User: The target is a bacterial glycoside hydrolase family 57 N-terminal domain-containing protein, possibly just one domain of it. How does this nanobody sit on it?

Target: MGFIKIKLKKRKDIVKFNFLYSLHQHLGWPRSDKYNPEQIYIYTTDDLFDINKKVLFRIKNWVSFDII

Starting nanobody: DVQLVESGGGLVNPGGSLRLSCAASGRTISNHVVGWFRQAPGKEREFVVAILPDGDTIDAVSLEGRFTISRDNAKNTVYLQINSLRPEDTAVYYCASQEVIPGDDYIGFLVSIYWGQGTLVTVSS

A model of the two together, with the target as the first chain:
């Protein structure tokens, strides 16, 4: 188990990100800290990393973020 | 618990328009993200458009502005206006909602998405 870290350009986009990511069941578990909510850790399994990357690139159509 | 019921589907000629309704019961959805999805025969369900509690929207790429979402909180209902209908718009249209937790502006938990049963839109060829 590992994680992918992203940083949203706009903190308010966390609602958009959560909705768009939640459309993909069994992909992973996004978490952020309430003091730095724009920094999102997506916990997932090794076999799902590539699928997560593809989904994240699709989400970039609506939400600006960097993969760190 | 939220129950979503879609309505307004039917048979329509190309170039026509339809307004779909997503009526919610059980709880208010004014603090939900509400989205429309569609599934054509033999295809995967695809995202169409969503509206956030603040009125901001998320539009699917390449729908050419033909789909407009709106929210009427007094009626606990979300609408999808579909204009310039084409045969490729034929699908079962689903609404879905996801609560935005009050006072929570971070991701602490996965929040469940509630789905309706769908309404069929058929555009004659």
């Amino acid at each position: 188990m590992g994680f992918i870290k992203i940083k949203l350009k706009k903190r308010k986009d966390i609602v958009k990100f959560n909705f768009l990511y939640s459309l993909h069941q069994h992909l992973g578990w996004p978490r952020s800290d309430k003091y730095n909510p724009e920094q999102i850790y997506i916990y997932t399994t090794d076999d799902l990393f590539d699928i997560n990357k593809k989904v994240l690139f699709r989400i970039k159509n609506w939400v600006s973020f960097d993969i760190i | 618990d939220v129950q979503l019921v879609e309505s307004g589907g039917g048979l329509v000629n190309p170039g026509g328009s339809l307004r779909l309704s997503c009526a919610a019961s059980g709880r208010t959805i004014s603090n939900h993200v509400v989205g429309w999805f569609r599934q054509a025969p033999g295809k995967e369900r695809e995202f169409v458009v969503a509206i956030l509690p603040d009125g901001d929207t998320i539009d699917a790429v390449s729908l050419e502005g033909r789909f407009t979402i709106s929210r009427d909180n007094a009626k606990n209902t979300v609408y999808l206006q579909i204009n310039s209908l084409r045969p490729e718009d034929t699908a079962v249209y689903y609404c879905a909602s996801q609560e935005v937790i009050p006072g929570d502006d971070y991701i602490g938990f996965l929040v469940s998405i509630y789905w309706g049963q769908g309404t069929l839109v058929t555009v004659s060829s």

Reply: It covers a helical face. Binder Val33, Phe37, Ala50 and Gln98 surround target Phe19, and Gln98 hydrogen-bonds to target Ser22. In CDR2, Ile58 lies against target Lys16, Leu20 and Trp62, while Asp56 forms a salt bridge with Lys16. CDR3 reaches target Val15, Leu23 and Arg31. Numbering is sequential along each chain, not an antibody scheme. All structures and outcomes here are computed, not measured in an assay.

User: What does V33W+D56Y+Y106F do?

Reply: It is predicted to destabilize the complex greatly, leaving no reliable pose. Trp33 may crowd target Phe19, and Tyr56 cannot make the salt bridge to target Lys16, but neither swap is isolated.

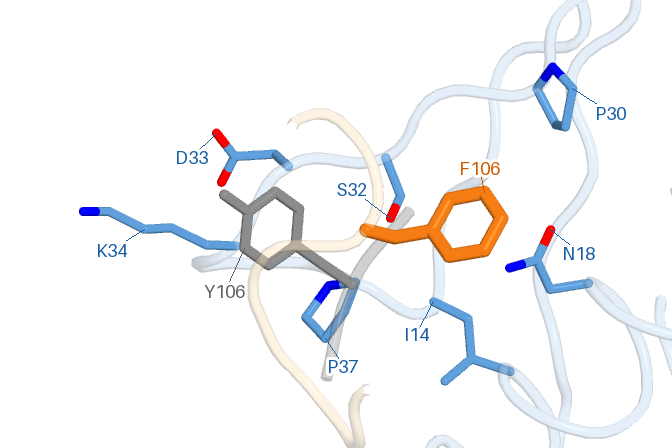
Y106F overlaid on the earlier pose near target Ile14 and Ser32, with the old side chain gray, the new orange and target residues blue. Here and below, any dashes link polar atoms that lie close in one sampled model; the discussion ignores those that don't recur across predictions.

User: And I58E alone?

Reply: Strong destabilization is predicted, again without a trustworthy pose. Target Lys16 might seem to invite an acid, but Ile58 also touches target Leu20 and Trp62. Burying a charge against those nonpolar side chains is probably costly.

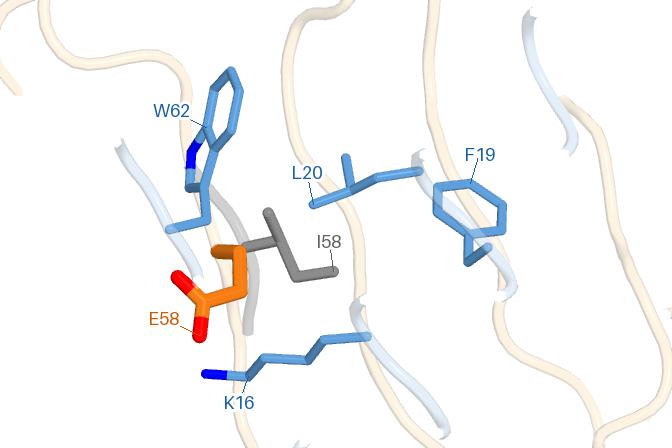
I58E overlaid on the earlier pose, with target Lys16, Leu20 and Trp62.

User: How about V33T+F109L+L110N?

Reply: This variant is predicted to stabilize the complex and becomes the parent sequence. Thr33, similar in shape to valine, stays against target Phe19. Leu109 rests on target Arg31, which Phe109 only grazed, while position 110 still has no consistent contact. Credit cannot be divided among the swaps.

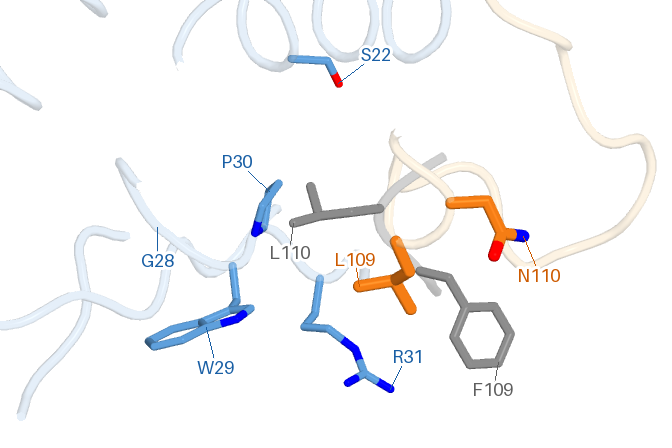
F109L+L110N near target Pro30 and Arg31.

User: What about V111T?

Reply: The prediction is a more stable complex, so this joins the parent sequence. Val111 had no lasting contact, but Thr111 meets target Pro30, and binder Leu109 now nestles against target Ile14, Asn18 and Pro30. The small polar side chain may help seat CDR3.

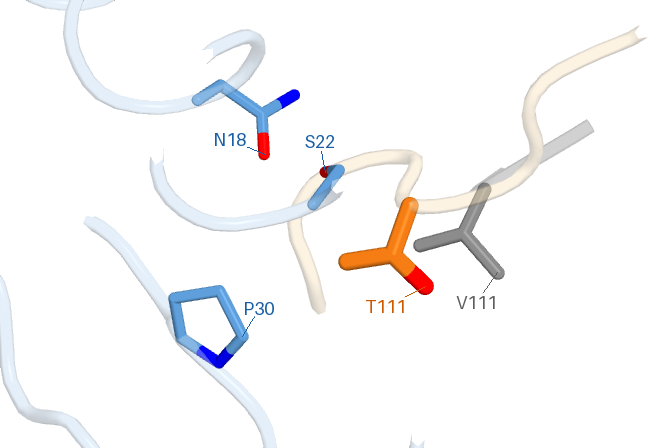
V111T with target Asn18, Ser22 and Pro30.

User: How does T33W+I58L+G108S fare?

Reply: It is predicted to destabilize the complex severely. The pose shifts: Trp33 still touches target Phe19, but Leu58 leaves target Leu20 and Trp62, and binder Gln98 loses target Asn18 and Phe19. Tryptophan's bulk could be displacing the helix.

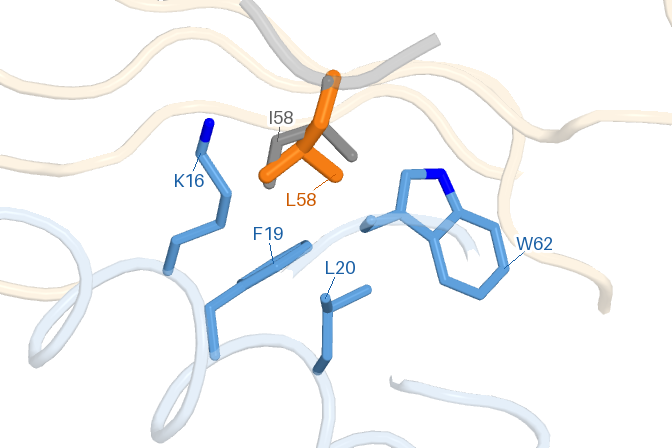
I58L with target Lys16, Phe19, Leu20 and Trp62.

User: And D104W+L109I+I113R?

Reply: Stability is predicted to fall. Ile109 loses leucine's packing and its backbone hydrogen bond with target Pro30, suggesting that shape matters as well as greasiness. Arg113 trades packing on target Ser22 and Leu23 for a hydrogen bond to Ser22. Trp104 only brushes target Ser32.

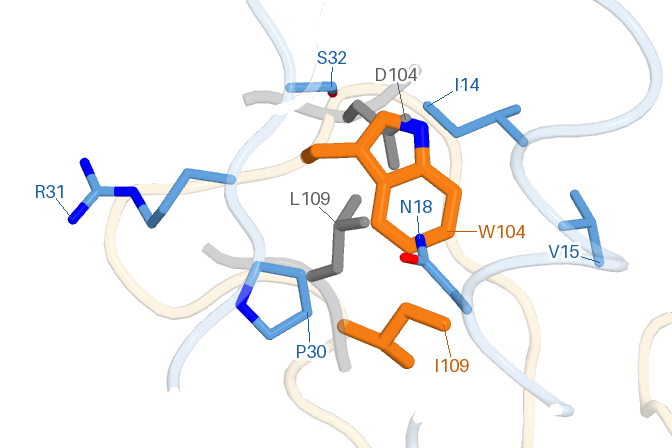
L109I+D104W near target Ile14, Asn18, Pro30 and Ser32.

User: What happens with P102Y?

Reply: Predicted stability is essentially unchanged, and the parent sequence stays. Tyrosine reaches target Val15, which proline did not hold, but an added contact need not bring a net gain.

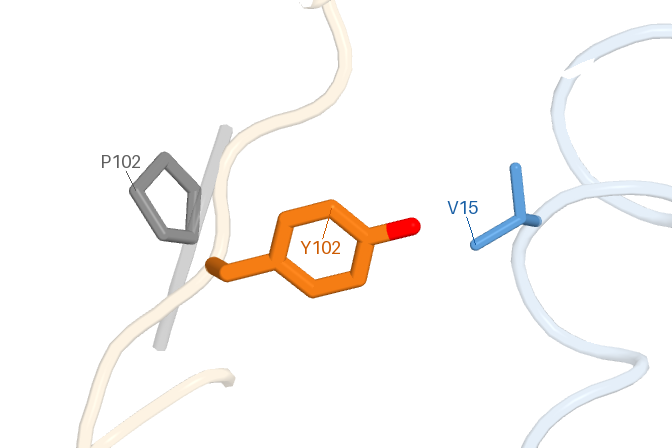
P102Y beside target Val15.

User: What about G35F+A50V+I107L?

Reply: A large destabilization is predicted, and the pose becomes uncertain. Binder Gly35 and Ala50 sit by target Phe19, so enlarging them may fill the space its ring needs. Ile107, whose backbone bonded to target Arg31, changes too.

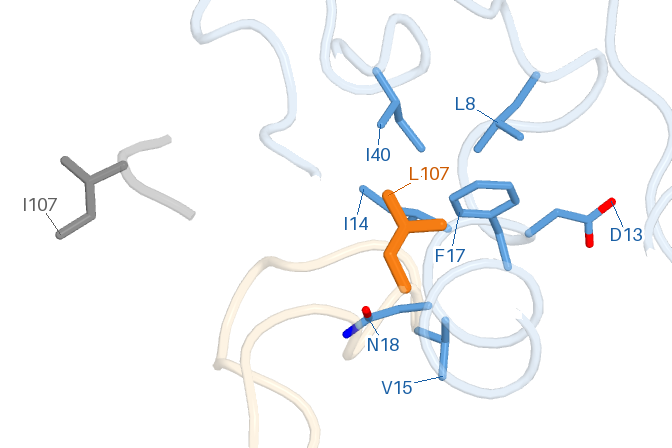
I107L overlaid on the earlier pose, with target Ile14, Val15 and Asn18.

User: And D59M+Q98I+Y106E?

Reply: The complex is predicted to be far less stable, with no dependable pose. Isoleucine cannot reproduce Gln98's hydrogen bonds to target Ser22 and the Phe19 backbone, a plausible cause. However, Asp59 bonded to target Trp62 through its backbone and Tyr106 leaned on target Lys34, so either could contribute.

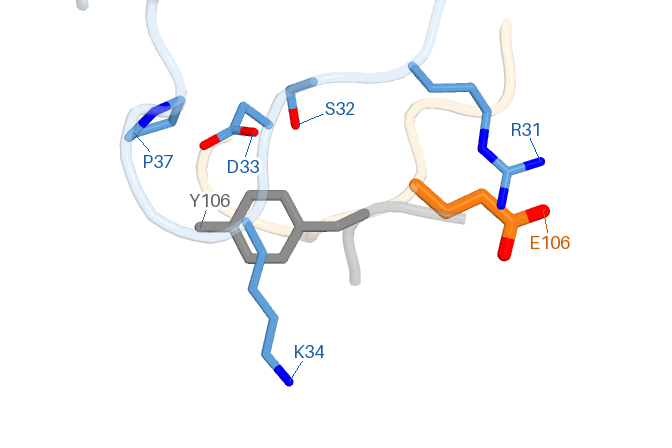
Y106E near target Asp33 and Lys34.

User: What does I58V+G108Y+I113Y give?

Reply: It is predicted to destabilize the complex. Val58 keeps isoleucine's partners, Tyr108 finds none, and Tyr113 adds a hydrogen bond to the backbone of target Phe19. Binder Gln98 loses its own bond there, so the larger ring may be competing with it.

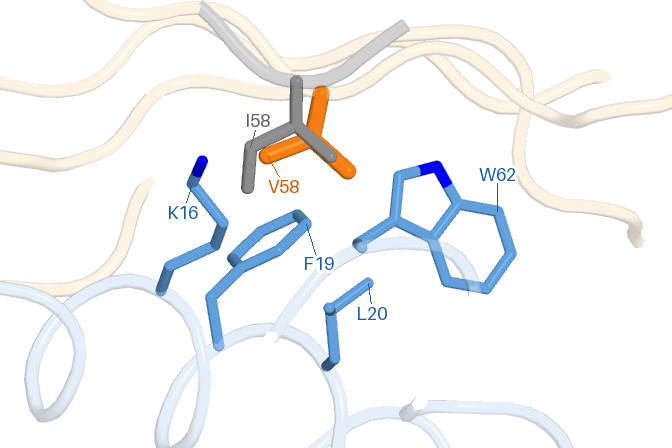
I58V with target Lys16, Leu20 and Trp62.

User: How about Y106Q+I107W+T111H?

Reply: Predicted stability drops. Position 106 lets go of target Lys34, 107 loses its backbone bond to target Arg31, and 111 leaves target Pro30. Together, these losses suggest a looser hold by CDR3.

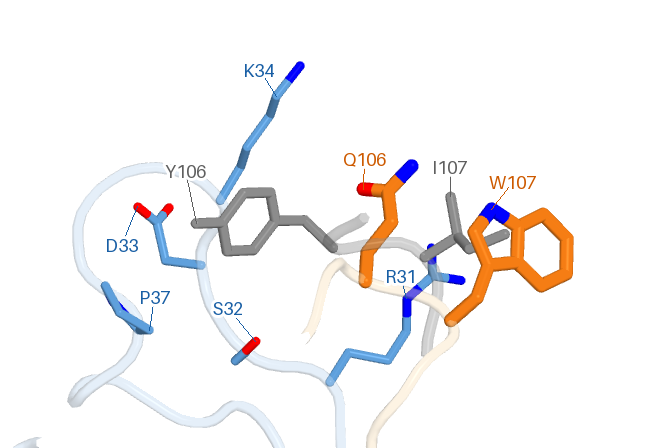
Y106Q+I107W near target Arg31, Ser32 and Lys34.

User: And T33Y+L52W+L109E?

Reply: The predictions show heavy destabilization and no credible pose. Large rings replace Thr33 at target Phe19 and Leu52 at target Val15 and Lys16, while a charge replaces Leu109 beside target Ile14 and Pro30. Crowding and charge burial are both possible.

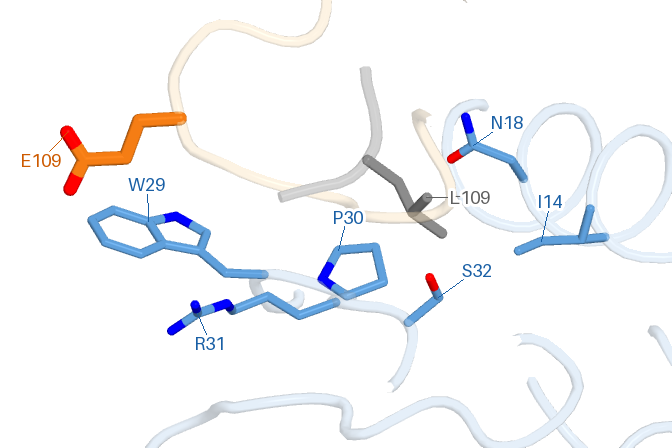
L109E overlaid on the earlier pose, with target Ile14, Asn18 and Pro30.

User: What comes of L52E+L109Y+I113Y?

Reply: This variant is predicted to destabilize the complex sharply. Glu52 gains a salt bridge with target Lys16 but leaves Val15, and Tyr113 bonds to the backbone of target Asn18. These apparently cannot offset the losses: Tyr109 keeps none of leucine's contacts, and binder Gln98 no longer bonds to target Ser22.

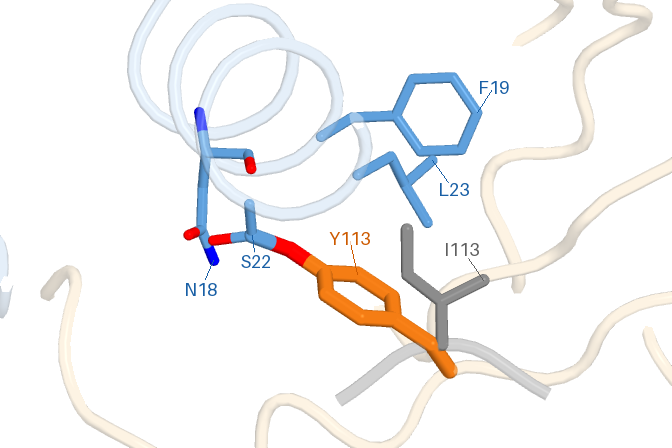
I113Y with target Asn18, Ser22 and Leu23.

User: And L52I+Y106F+I113L?

Reply: Little change in stability is predicted, so the parent sequence stands. Ile52 keeps target Val15 and Lys16, Leu113 keeps Ser22 but not Leu23, and Phe106 slips off Lys34. Binder Phe47 picks up target Phe19 and Leu23, perhaps compensating.

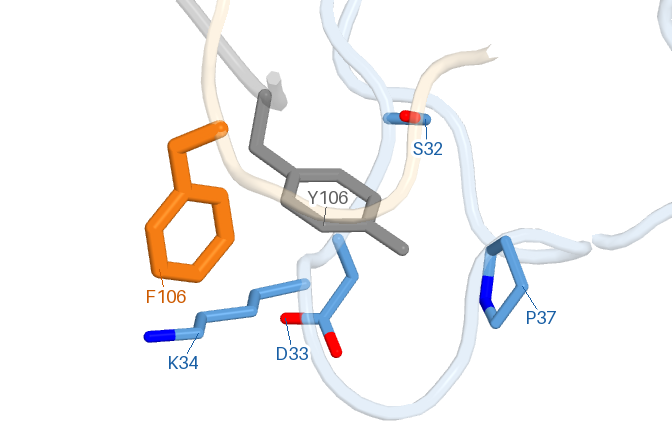
Y106F near target Ser32, Asp33 and Lys34.

User: What about V100M+Y106H+N110D?

Reply: A much less stable complex is predicted. Met100 still touches target Val15, and His106 bonds to the backbone of target Lys34. Asp110 loses asparagine's backbone bond to target Asn18, and binder Gln98 leaves Asn18 too. The new charge may unsettle the loop, though the contacts hardly explain so large a drop.

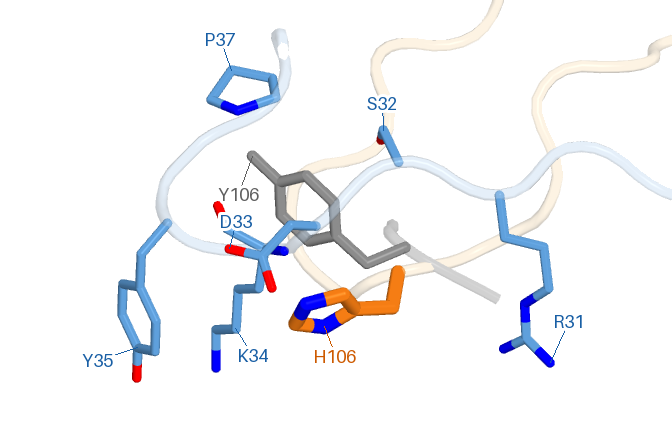
Y106H near target Asp33, Lys34 and Tyr35.

User: How does Y106W+G108M+L109H do?

Reply: It is predicted to destabilize the complex. Trp106 moves onto target Ile14, Val15 and Ser32, and Met108 onto Asn18, but His109 trades leucine's partners for target Trp29. Binder Gln98 and Asn110 both lose Asn18. The rearranged loop seems to fit less well.

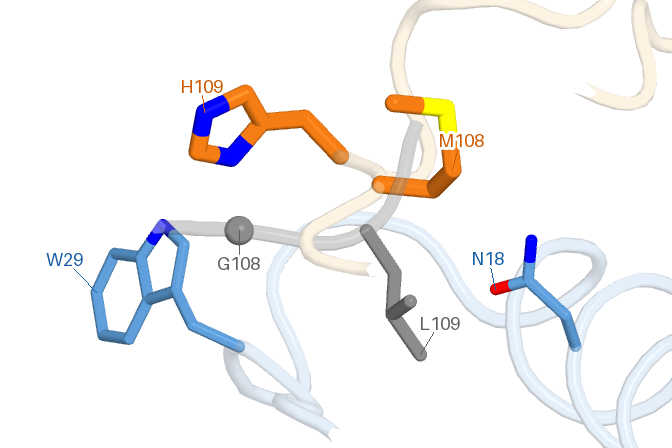
L109H+G108M with target Asn18 and Trp29, the old binder overlaid on the new pose.

User: And D56Y+I107D+L109T?

Reply: Predicted stability falls steeply, and no pose is convincing. Tyr56 removes the salt bridge to target Lys16, Asp107 adds charge where the backbone held target Arg31, and Thr109 may be too short to span target Ile14 and Pro30.

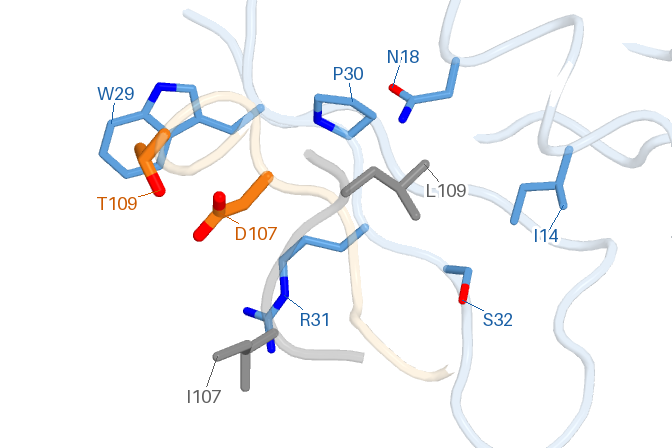
L109T+I107D overlaid on the earlier pose, with target Ile14, Pro30 and Arg31.

User: What does I58F+Y106H+G108F do?

Reply: It is predicted to stabilize the complex and becomes the parent sequence. Phe58 keeps target Lys16, Leu20 and Trp62, plausibly covering them more fully. His106 and Phe108 make no persistent contact, though they could shape the loop. Binder Trp115 gains target Leu23, while Ala50 and Leu52 lose their contacts. No single swap can claim the gain.

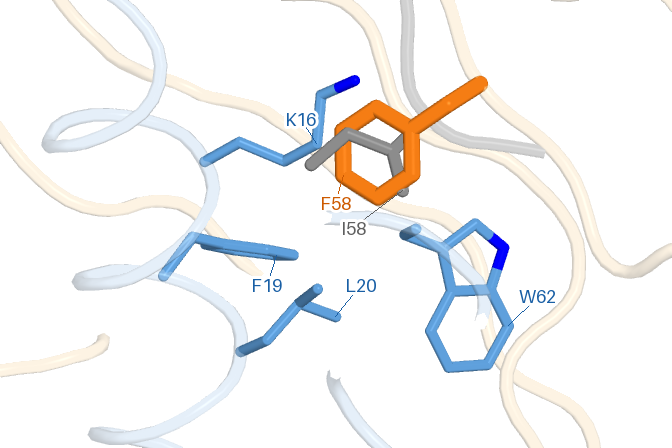
I58F with target Lys16, Leu20 and Trp62.

User: Which design is best overall?

Reply: That variant, which carries V33T+I58F+Y106H+G108F+F109L+L110N+V111T. Its complex is predicted to be far more stable than the starting one, with a confidently modelled interface.

Final nanobody: DVQLVESGGGLVNPGGSLRLSCAASGRTISNHTVGWFRQAPGKEREFVVAILPDGDTFDAVSLEGRFTISRDNAKNTVYLQINSLRPEDTAVYYCASQEVIPGDDHIFLNTSIYWGQGTLVTVSS

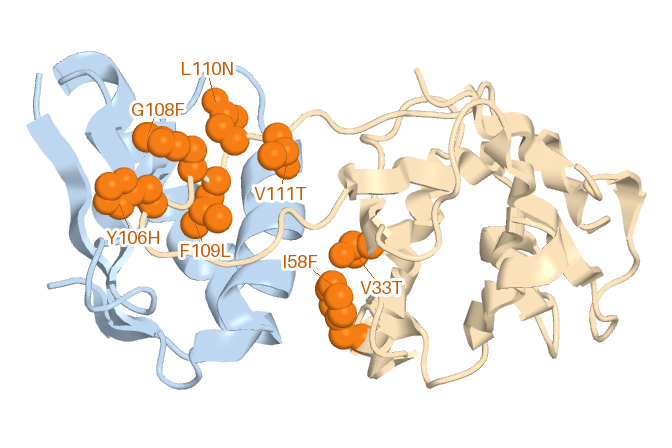
The final complex, with the target pale blue, the binder pale orange and side chains that differ from the start as orange spheres.

User: So what does this target want from a binder?

Reply: The predictions favor nonpolar cover for its helical face, with room for target Phe19. That means a small residue such as threonine at binder 33, Phe37 alongside, and glutamine at 98 to bond with target Ser22 and the Phe19 backbone. They favor a hydrophobe at 58, phenylalanine in the best design, against target Leu20 and Trp62, and a medium aliphatic residue at 113, near Ser22 and Leu23. In CDR3, they favor leucine at 109 against target Ile14, Asn18 and Pro30, apparently helped by threonine at 111.

Avoid glutamate at 58. With less certainty, because these swaps come in combinations, avoid big rings at 33 or 35, replacing Leu109, and new contacts that cost Gln98 its own.